Target, an ATP-binding cassette domain-containing protein from Alphaproteobacteria: MSTQQGFAGIGQSDRTAPTPLLPVSLENVCFGVNGADLLHDVSLTIGPGNRTVIMGPNGAGKSLLLRLMQGLISPTRGKLTWRRDWNSRQGTQGGTPGSATGGMPSGAPPVSIVLQRPVLLRRSVAANLTHALRVLRVPRAERAARLEELLTLGNLQDRRDQPARSLSGGEQQRLATVRALAASPEMLLLDEPTASLDPQATHAIEGLIQSSHERGTKIVMVTHDMGQAKRIADEVVFVSQGRIAEFTPAETFFTQPQSEEARAYLSGQLVI

Starting binder, a 112-residue nanobody (VHH): EVQLVESGGGLVQAGGSLRLSCVASGIDLSYVGNAWYRQPPGNERDWVATIINKSTYYADSVKGRFTVSRDNAKNTLYLQMNSLEPEDTATYYCWDQSFAIWGQGTLVTVSS

Structure prediction before any mutation:
Amino acid sequence: MSTQQGFAGIGQSDRTAPTPLLPVSLENVCFGVNGADLLHDVSLTIGPGNRTVIMGPNGAGKSLLLRLMQGLISPTRGKLTWRRDWNSRQGTQGGTPGSATGGMPSGAPPVSIVLQRPVLLRRSVAANLTHALRVLRVPRAERAARLEELLTLGNLQDRRDQPARSLSGGEQQRLATVRALAASPEMLLLDEPTASLDPQATHAIEGLIQSSHERGTKIVMVTHDMGQAKRIADEVVFVSQGRIAEFTPAETFFTQPQSEEARAYLSGQLVI
Amino acid sequence: EVQLVESGGGLVQAGGSLRLSCVASGIDLSYVGNAWYRQPPGNERDWVATIINKSTYYADSVKGRFTVSRDNAKNTLYLQMNSLEPEDTATYYCWDQSFAIWGQGTLVTVSS
Repeated sequence: MSTQQGFAGIGQSDRTAPTPLLPVSLENVCFGVNGADLLHDVSLTIGPGNRTVIMGPNGAGKSLLLRLMQGLISPTRGKLTWRRDWNSRQGTQGGTPGSATGGMPSGAPPVSIVLQRPVLLRRSVAANLTHALRVLRVPRAERAARLEELLTLGNLQDRRDQPARSLSGGEQQRLATVRALAASPEMLLLDEPTASLDPQATHAIEGLIQSSHERGTKIVMVTHDMGQAKRIADEVVFVSQGRIAEFTPAETFFTQPQSEEARAYLSGQLVI
Repeated sequence: EVQLVESGGGLVQAGGSLRLSCVASGIDLSYVGNAWYRQPPGNERDWVATIINKSTYYADSVKGRFTVSRDNAKNTLYLQMNSLEPEDTATYYCWDQSFAIWGQGTLVTVSS
């Protein structure tokens, strides 16, 4: 069996496919506000394939890690490096002089996010999805079919003309998740996507995450729900006081946690 | 179609102020998060400020001097820049997280 490193045979997809997005590496990353570090000397490598769950107490830095990977903020010290630089002209650092477009990225974004509280347009369910398809430059002739696929994926067909903000919280979160998946992202970031949802709605979101993962999407999810983490995670990053306390396979984390902070957290003790 | 267009740059004396605008068309800026970046001449693009919903974040180099805001009714992102220094000279770009698109940039030159 030839290895993936041995791309000697050029297939159609290999010649036209972009460099894989992952891994993404953080090297001694700090992030601070008002001269005070909120992330301290974080080193972490997130690879393809495994579903990564980020856990830890509130305020430990979990959402900041997601925002760094989204490109919404940048390290104040250290560096964050993608295998394929998708988010800035900085990834072309020795190459491109200024262009007429000012460094606009090409193609659909490879990283999408689902927030704890969905941000929905004040329009119908269908309009929220159609808006995403327009921005992604889906050809007009294909939009109706793609809309039906997305509505079906979210089990929202019967809600298509309903105002999005009148949906239940679970339905709103399904809509937001499906919208994030419209780009077929290589990586899906989820920031406590089910924190406010009942068990049935939680399972629906987990189903979307699971099917996306089966289609090759890298999952990185922040949650404090132990049951959800056990159901989803292949590996756990435990964050405490702005530091990575532990990064281990999920079975190890839940049965034989290696850090004092993780042990205290799993026993229900206060973790700072 | 889908565009972010920056404006409001220009030549200003050190200590002065400018307000940059970024008008979006084809997308709604109220969607997720938006940022300002800048590229000083001959250097890499640096992060400046970010707004996510109502929360704002700033690079240490601009904190206290720059303010990012967003007017959803006008679909416009703003950067108010006060107490400008020559080191703030750069082309300023706005960025939308939802679809990872950049504007064309607006040049700010701060003379000493």

The site included the target's G71–S74 loop, which met binder framework residues Y37 and W47, CDR2 residues T50 and I52, and CDR3 residues W95 and Q97. CDR1 lay against target L121, R123 and R179, and binder F99 reached the helix carrying target V135. Residues are numbered sequentially along each chain, not by an antibody scheme. All structures and binding changes were predicted computationally, and none was confirmed by measurement.

## Mutant 1: A35L/F99Y

In the starting design, A35 of CDR1 grazed target L72, while F99 of CDR3 rested against target P109, A132, V135 and L136. With A35L/F99Y, the binder was predicted to grip the target far worse. No reliable complex was obtained. The added hydroxyl may have suited the nonpolar patch poorly, or leucine may have crowded its neighbours, but the mutations were not separated.

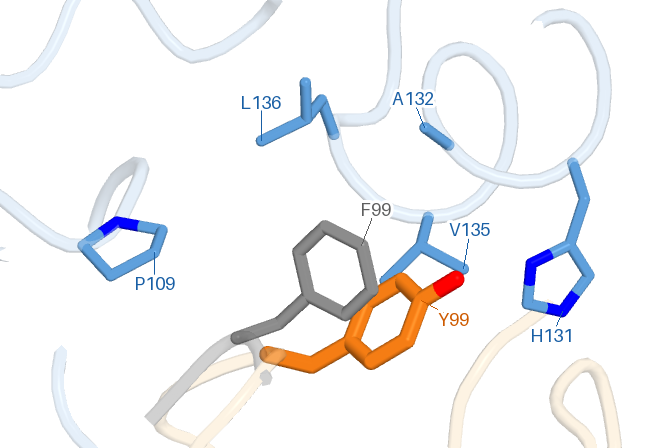
F99Y overlaid on the earlier pose, with the old side chain gray, the new one orange, and target P109, H131, A132, V135 and L136 blue. Throughout, dashed lines are the polar contacts of just the one model drawn; the discussion ignores those that don't recur across predictions.

## Mutant 2: T50S/W95V

Binder T50 hydrogen-bonded to the backbone of target L72 and packed against L72 and I73, while binder W95 covered target G71 and L72. The predictions made T50S/W95V a loser for binding by a wide margin. The mutant could not be placed with confidence. Both mutations removed nonpolar surface, which probably weakened packing around the loop, although either could have been responsible.

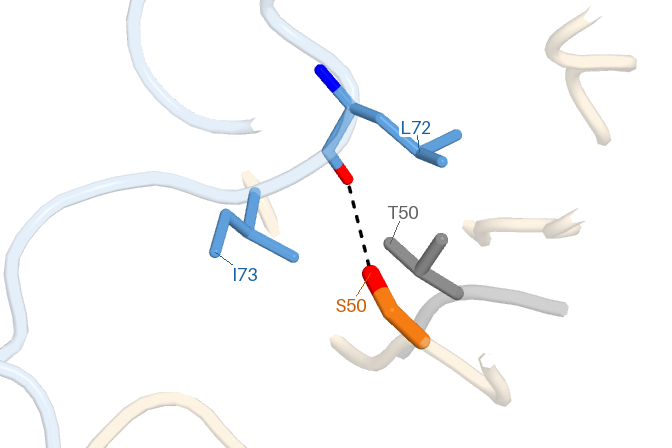
T50S beside target L72 and I73.

## Mutant 3: T50N

T50N replaced the threonine that held target L72 and I73 with another polar residue. It was flagged for a possible large loss of affinity. Its binding geometry was uncertain. Asparagine can form hydrogen bonds, but may not reproduce threonine's compact pairing of a hydroxyl for the backbone and a methyl for packing.

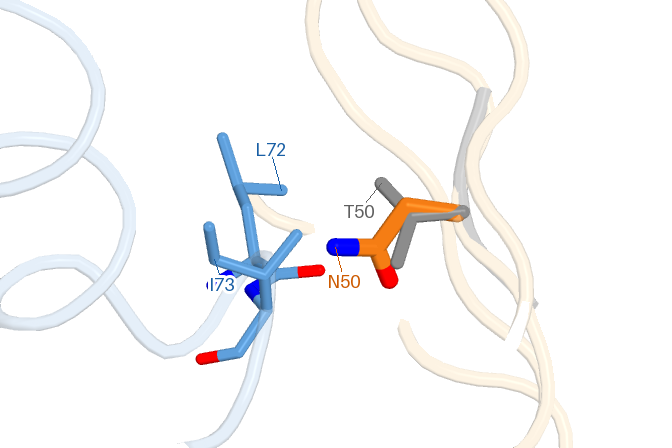
T50N overlaid on the earlier pose, with target L72 and I73.

## Mutant 4: Q97K

Q97K put a positive charge in CDR3, where glutamine had touched target L72. The mutant was predicted to be a much poorer binder than the current lead, still the starting design. No dependable pose emerged. A charge may be costly in this partly enclosed position, particularly near target R67.

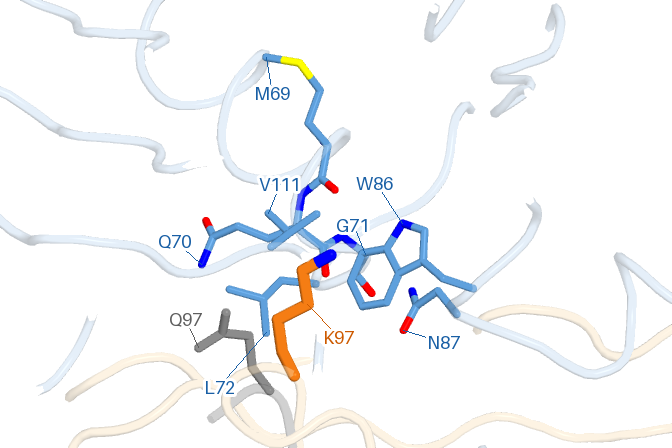
Q97K overlaid on the earlier pose, with target M69–L72, W86, N87 and V111.

## Mutant 5: D28Q

D28 in CDR1 contacted target L121 and formed a salt bridge with target R123. For the modelled complex, D28Q was an affinity-reducing change. Its contacts could not be assigned, but a neutral amide cannot preserve a salt bridge, which plausibly explained the loss.

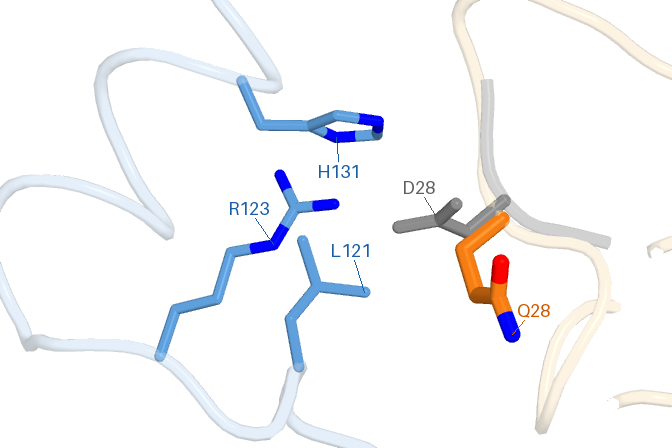
D28Q overlaid on the earlier pose, with target L121, R123 and H131.

## Mutant 6: F99I

F99I substituted a smaller, branched side chain for the ring lying against target P109, A132, V135 and L136. It was expected to leave the binder less able to bind. The model gave no trustworthy placement. Hydrophobicity alone appeared insufficient, suggesting that phenylalanine's size or flat shape mattered.

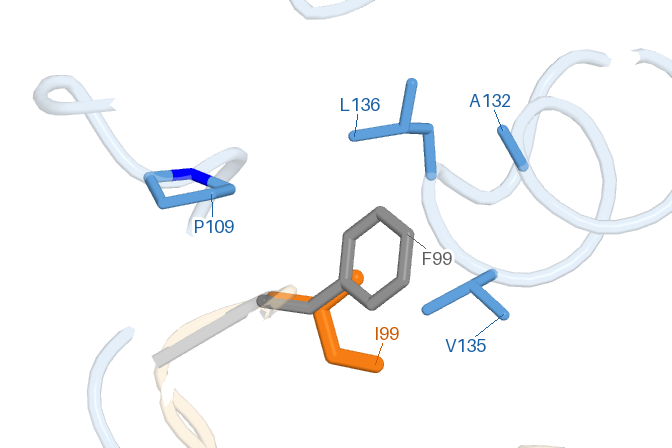
F99I overlaid on the earlier pose, with target P109, A132, V135 and L136.

## Mutant 7: T50R

T50R introduced a long, charged side chain where threonine had bonded to the backbone of target L72. With this mutation, the predicted grip was far weaker. The complex was again poorly defined. As with asparagine, the likely problem was a poor fit in a space suited to a small, branched alcohol.

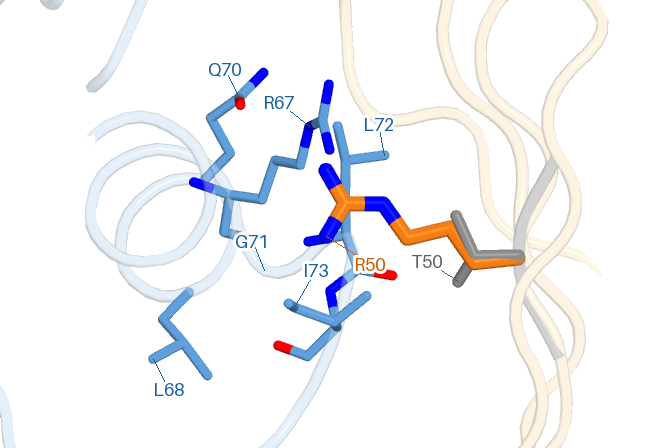
T50R overlaid on the earlier pose, with target R67, L68 and Q70–I73.

## Mutant 8: S98T

S98T added a methyl group to a CDR3 residue that only brushed target P109. It was a predicted winner for binding and became the current lead. The binder shifted on the target, T98 packed against target V119, and binder Y57 lost its hydrogen bond to target R67. The new nonpolar contact may have outweighed that loss, although the wider rearrangement could also have contributed.

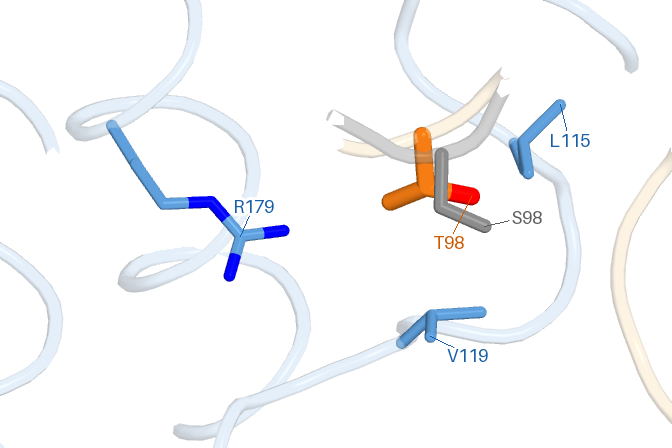
S98T with the old binder overlaid on the new pose, beside target L115, V119 and R179.

## Mutant 9: Y31D/A100Q

In the shifted lead, Y31 of CDR1 leaned on target R117, and A100 of CDR3 had no persistent target contact. Y31D/A100Q was flagged for a possible large gain in predicted affinity, and both mutations were carried forward with S98T.

D31 contacted target V119, while Q100 packed against target P109 and hydrogen-bonded to the backbone of V111. Binder I101 also gained contact with target V135. Glutamine probably supplied reach that alanine lacked, and aspartate may have suited its arginine-rich surroundings, but neither could be credited alone.

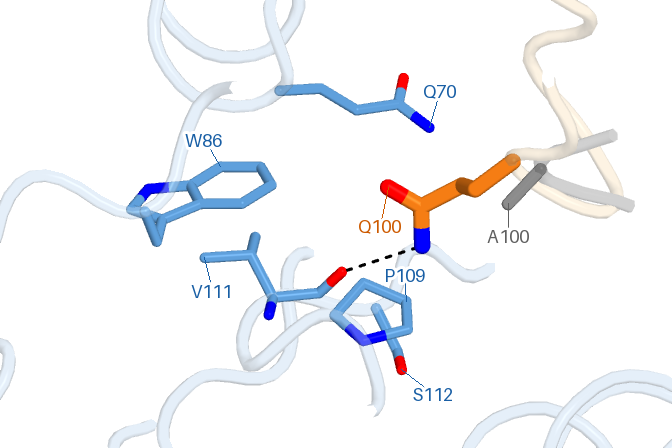
A100Q with target Q70, W86, P109, V111 and S112.

## Mutant 10: Q97E

Binder Q97 now hydrogen-bonded to target Q70 through both backbone and side chain, and packed against Q70, L72 and L115. Q97E was computed to give a poorer binder than the current lead.

E97 kept a hydrogen bond to Q70 and gained a salt bridge with target R67, and binder Y57 reached target L64. However, the backbone bond and packing with Q70 disappeared, as did binder I101's contact with target V135. The salt bridge apparently did not compensate. Together with Q97K, this suggested a preference for a neutral amide over either charge.

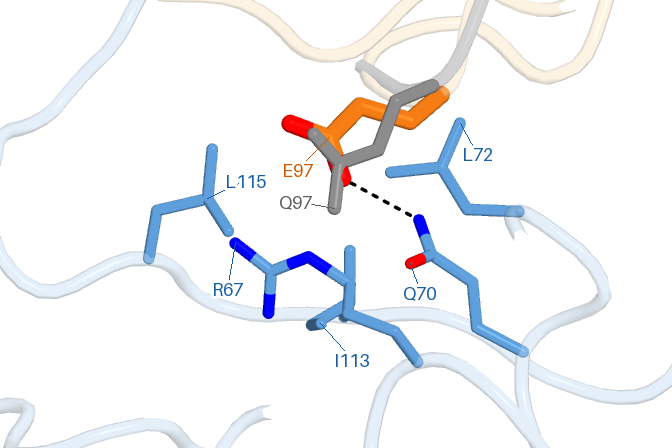
Q97E with target R67, Q70, L72, I113 and L115.

## Mutant 11: I27R/Q100I

I27 in CDR1 made marginal contact with target L121, while binder Q100 engaged target P109 and the V111 backbone. In the modelled complex, I27R/Q100I reduced affinity sharply. R27 packed against L121, and I100 retained contact with P109 but lost the hydrogen bond. That loss was a plausible cause, though placing R27 near the target's arginines may also have hurt.

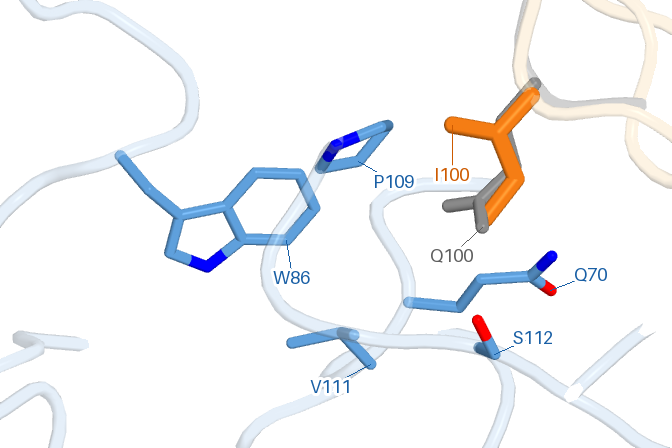
Q100I with target Q70, W86, P109, V111 and S112.

## Mutant 12: N34D/T50R

Binder N34, in CDR1, lay at the edge of target L72, and binder T50 still held L72 and I73. N34D/T50R was expected to leave the binder far less able to bind. No credible pose was found. T50R had been strongly unfavorable alone and could account for the result, leaving the effect of N34D unknown.

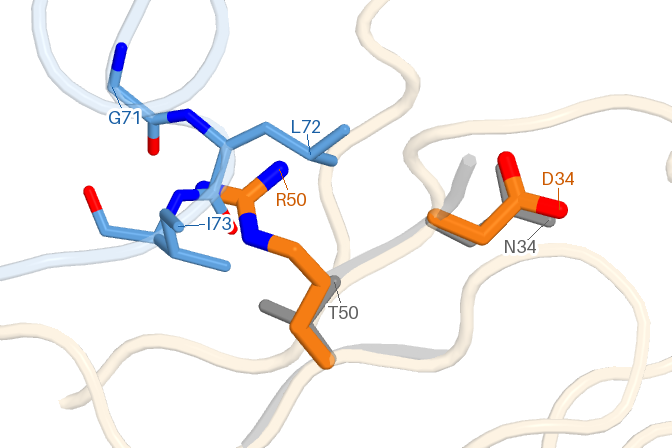
N34D/T50R overlaid on the earlier pose, with target G71, L72 and I73.

## Mutant 13: I52L

I52 in CDR2 sat against target R67 and L72. With I52L, the binder was predicted to grip about as well as before, and the lead kept isoleucine. Leucine touched the same residues, suggesting that nonpolar bulk mattered more here than the position of the branch.

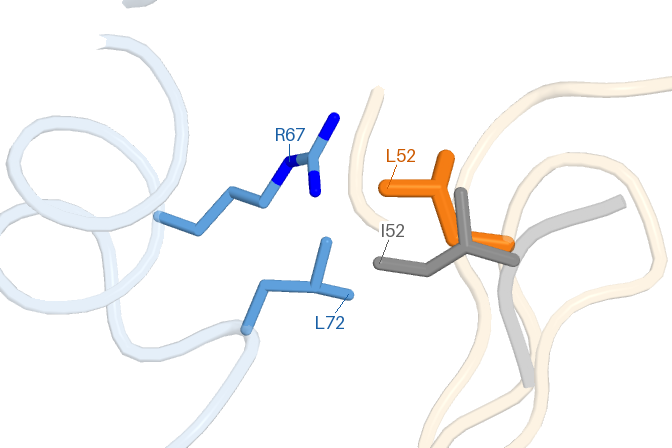
I52L with target R67 and L72.

## Mutant 14: N34M

N34M exchanged the binder's polar amide at the edge of target L72 for a flexible, nonpolar side chain. The calculation made it a winner for binding, and it joined the current lead. M34 also only skimmed L72, so the contacts did not explain the gain. Better packing within the binder was one possibility.

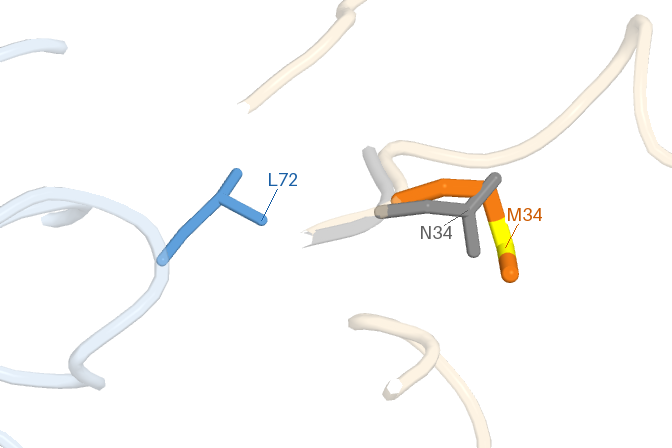
Binder mutation N34M beside target L72.

## Mutant 15: D31N

In this lead, binder D31 touched target V119 and formed a salt bridge with target R165. D31N was flagged for a possible loss of predicted affinity. N31 had no lasting target contact, and binder I101 no longer packed against target V135. Because asparagine is close to aspartate in size, the negative charge was probably what mattered.

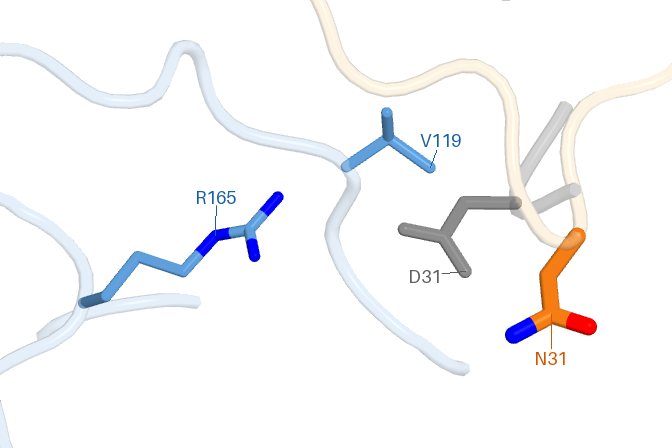
D31N with target V119 and R165.

## Mutant 16: D31T/I52P

D31T/I52P changed both the aspartate engaging target V119 and R165 and the isoleucine against target R67 and L72. It was predicted to bind much more poorly than the current lead. Its position on the target remained unresolved. Threonine removed the charge and proline may have distorted CDR2, but their contributions could not be distinguished.

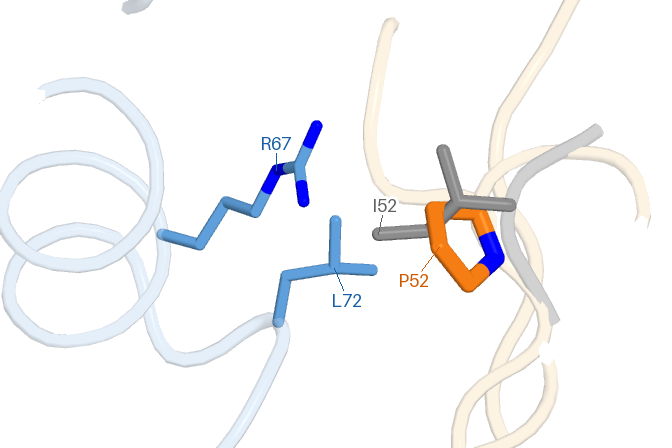
I52P overlaid on the earlier pose, with target R67 and L72.

## Final design and target preferences

The best design was mutant 14, carrying Y31D/N34M/S98T/A100Q. It was predicted to bind far better than the starting design, with a confidently modelled interface.

Final sequence: EVQLVESGGGLVQAGGSLRLSCVASGIDLSDVGMAWYRQPPGNERDWVATIINKSTYYADSVKGRFTVSRDNAKNTLYLQMNSLEPEDTATYYCWDQTFQIWGQGTLVTVSS

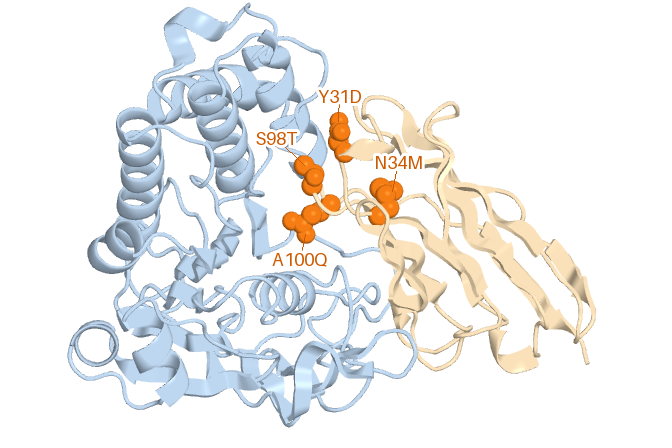
The final complex, with the target pale blue, the binder pale orange, and side chains that differ from the start as orange spheres.

The predictions favored a binder that enclosed the target's Q70–S74 segment and hydrogen-bonded to its backbone. Binder Y37, W47 and T50 supplied those bonds, W95 added aromatic packing, and neutral Q97 paired with target Q70. Binder position 50 favored threonine, position 52 accepted isoleucine or leucine, and position 34 did better with methionine than asparagine.

Beyond that segment, the predictions favored acidic residues at binder positions 28 and 31, which paired with target R122 and R165 in the final model. In CDR3, they favored threonine at 98 against target V119, and the best design used glutamine at 100 to reach the target's V111 backbone, with I101 against target V135. Phenylalanine was preferred at 99, though it was varied only before the shift and ended against target L121 and R179.

The predictions argued against larger residues at binder position 50, either charge at 97, isoleucine at 99, and neutralizing 28 or 31. Shrinking W95, removing the amide at 100 and placing proline at 52 also appeared unfavorable, but each was tested only alongside another mutation.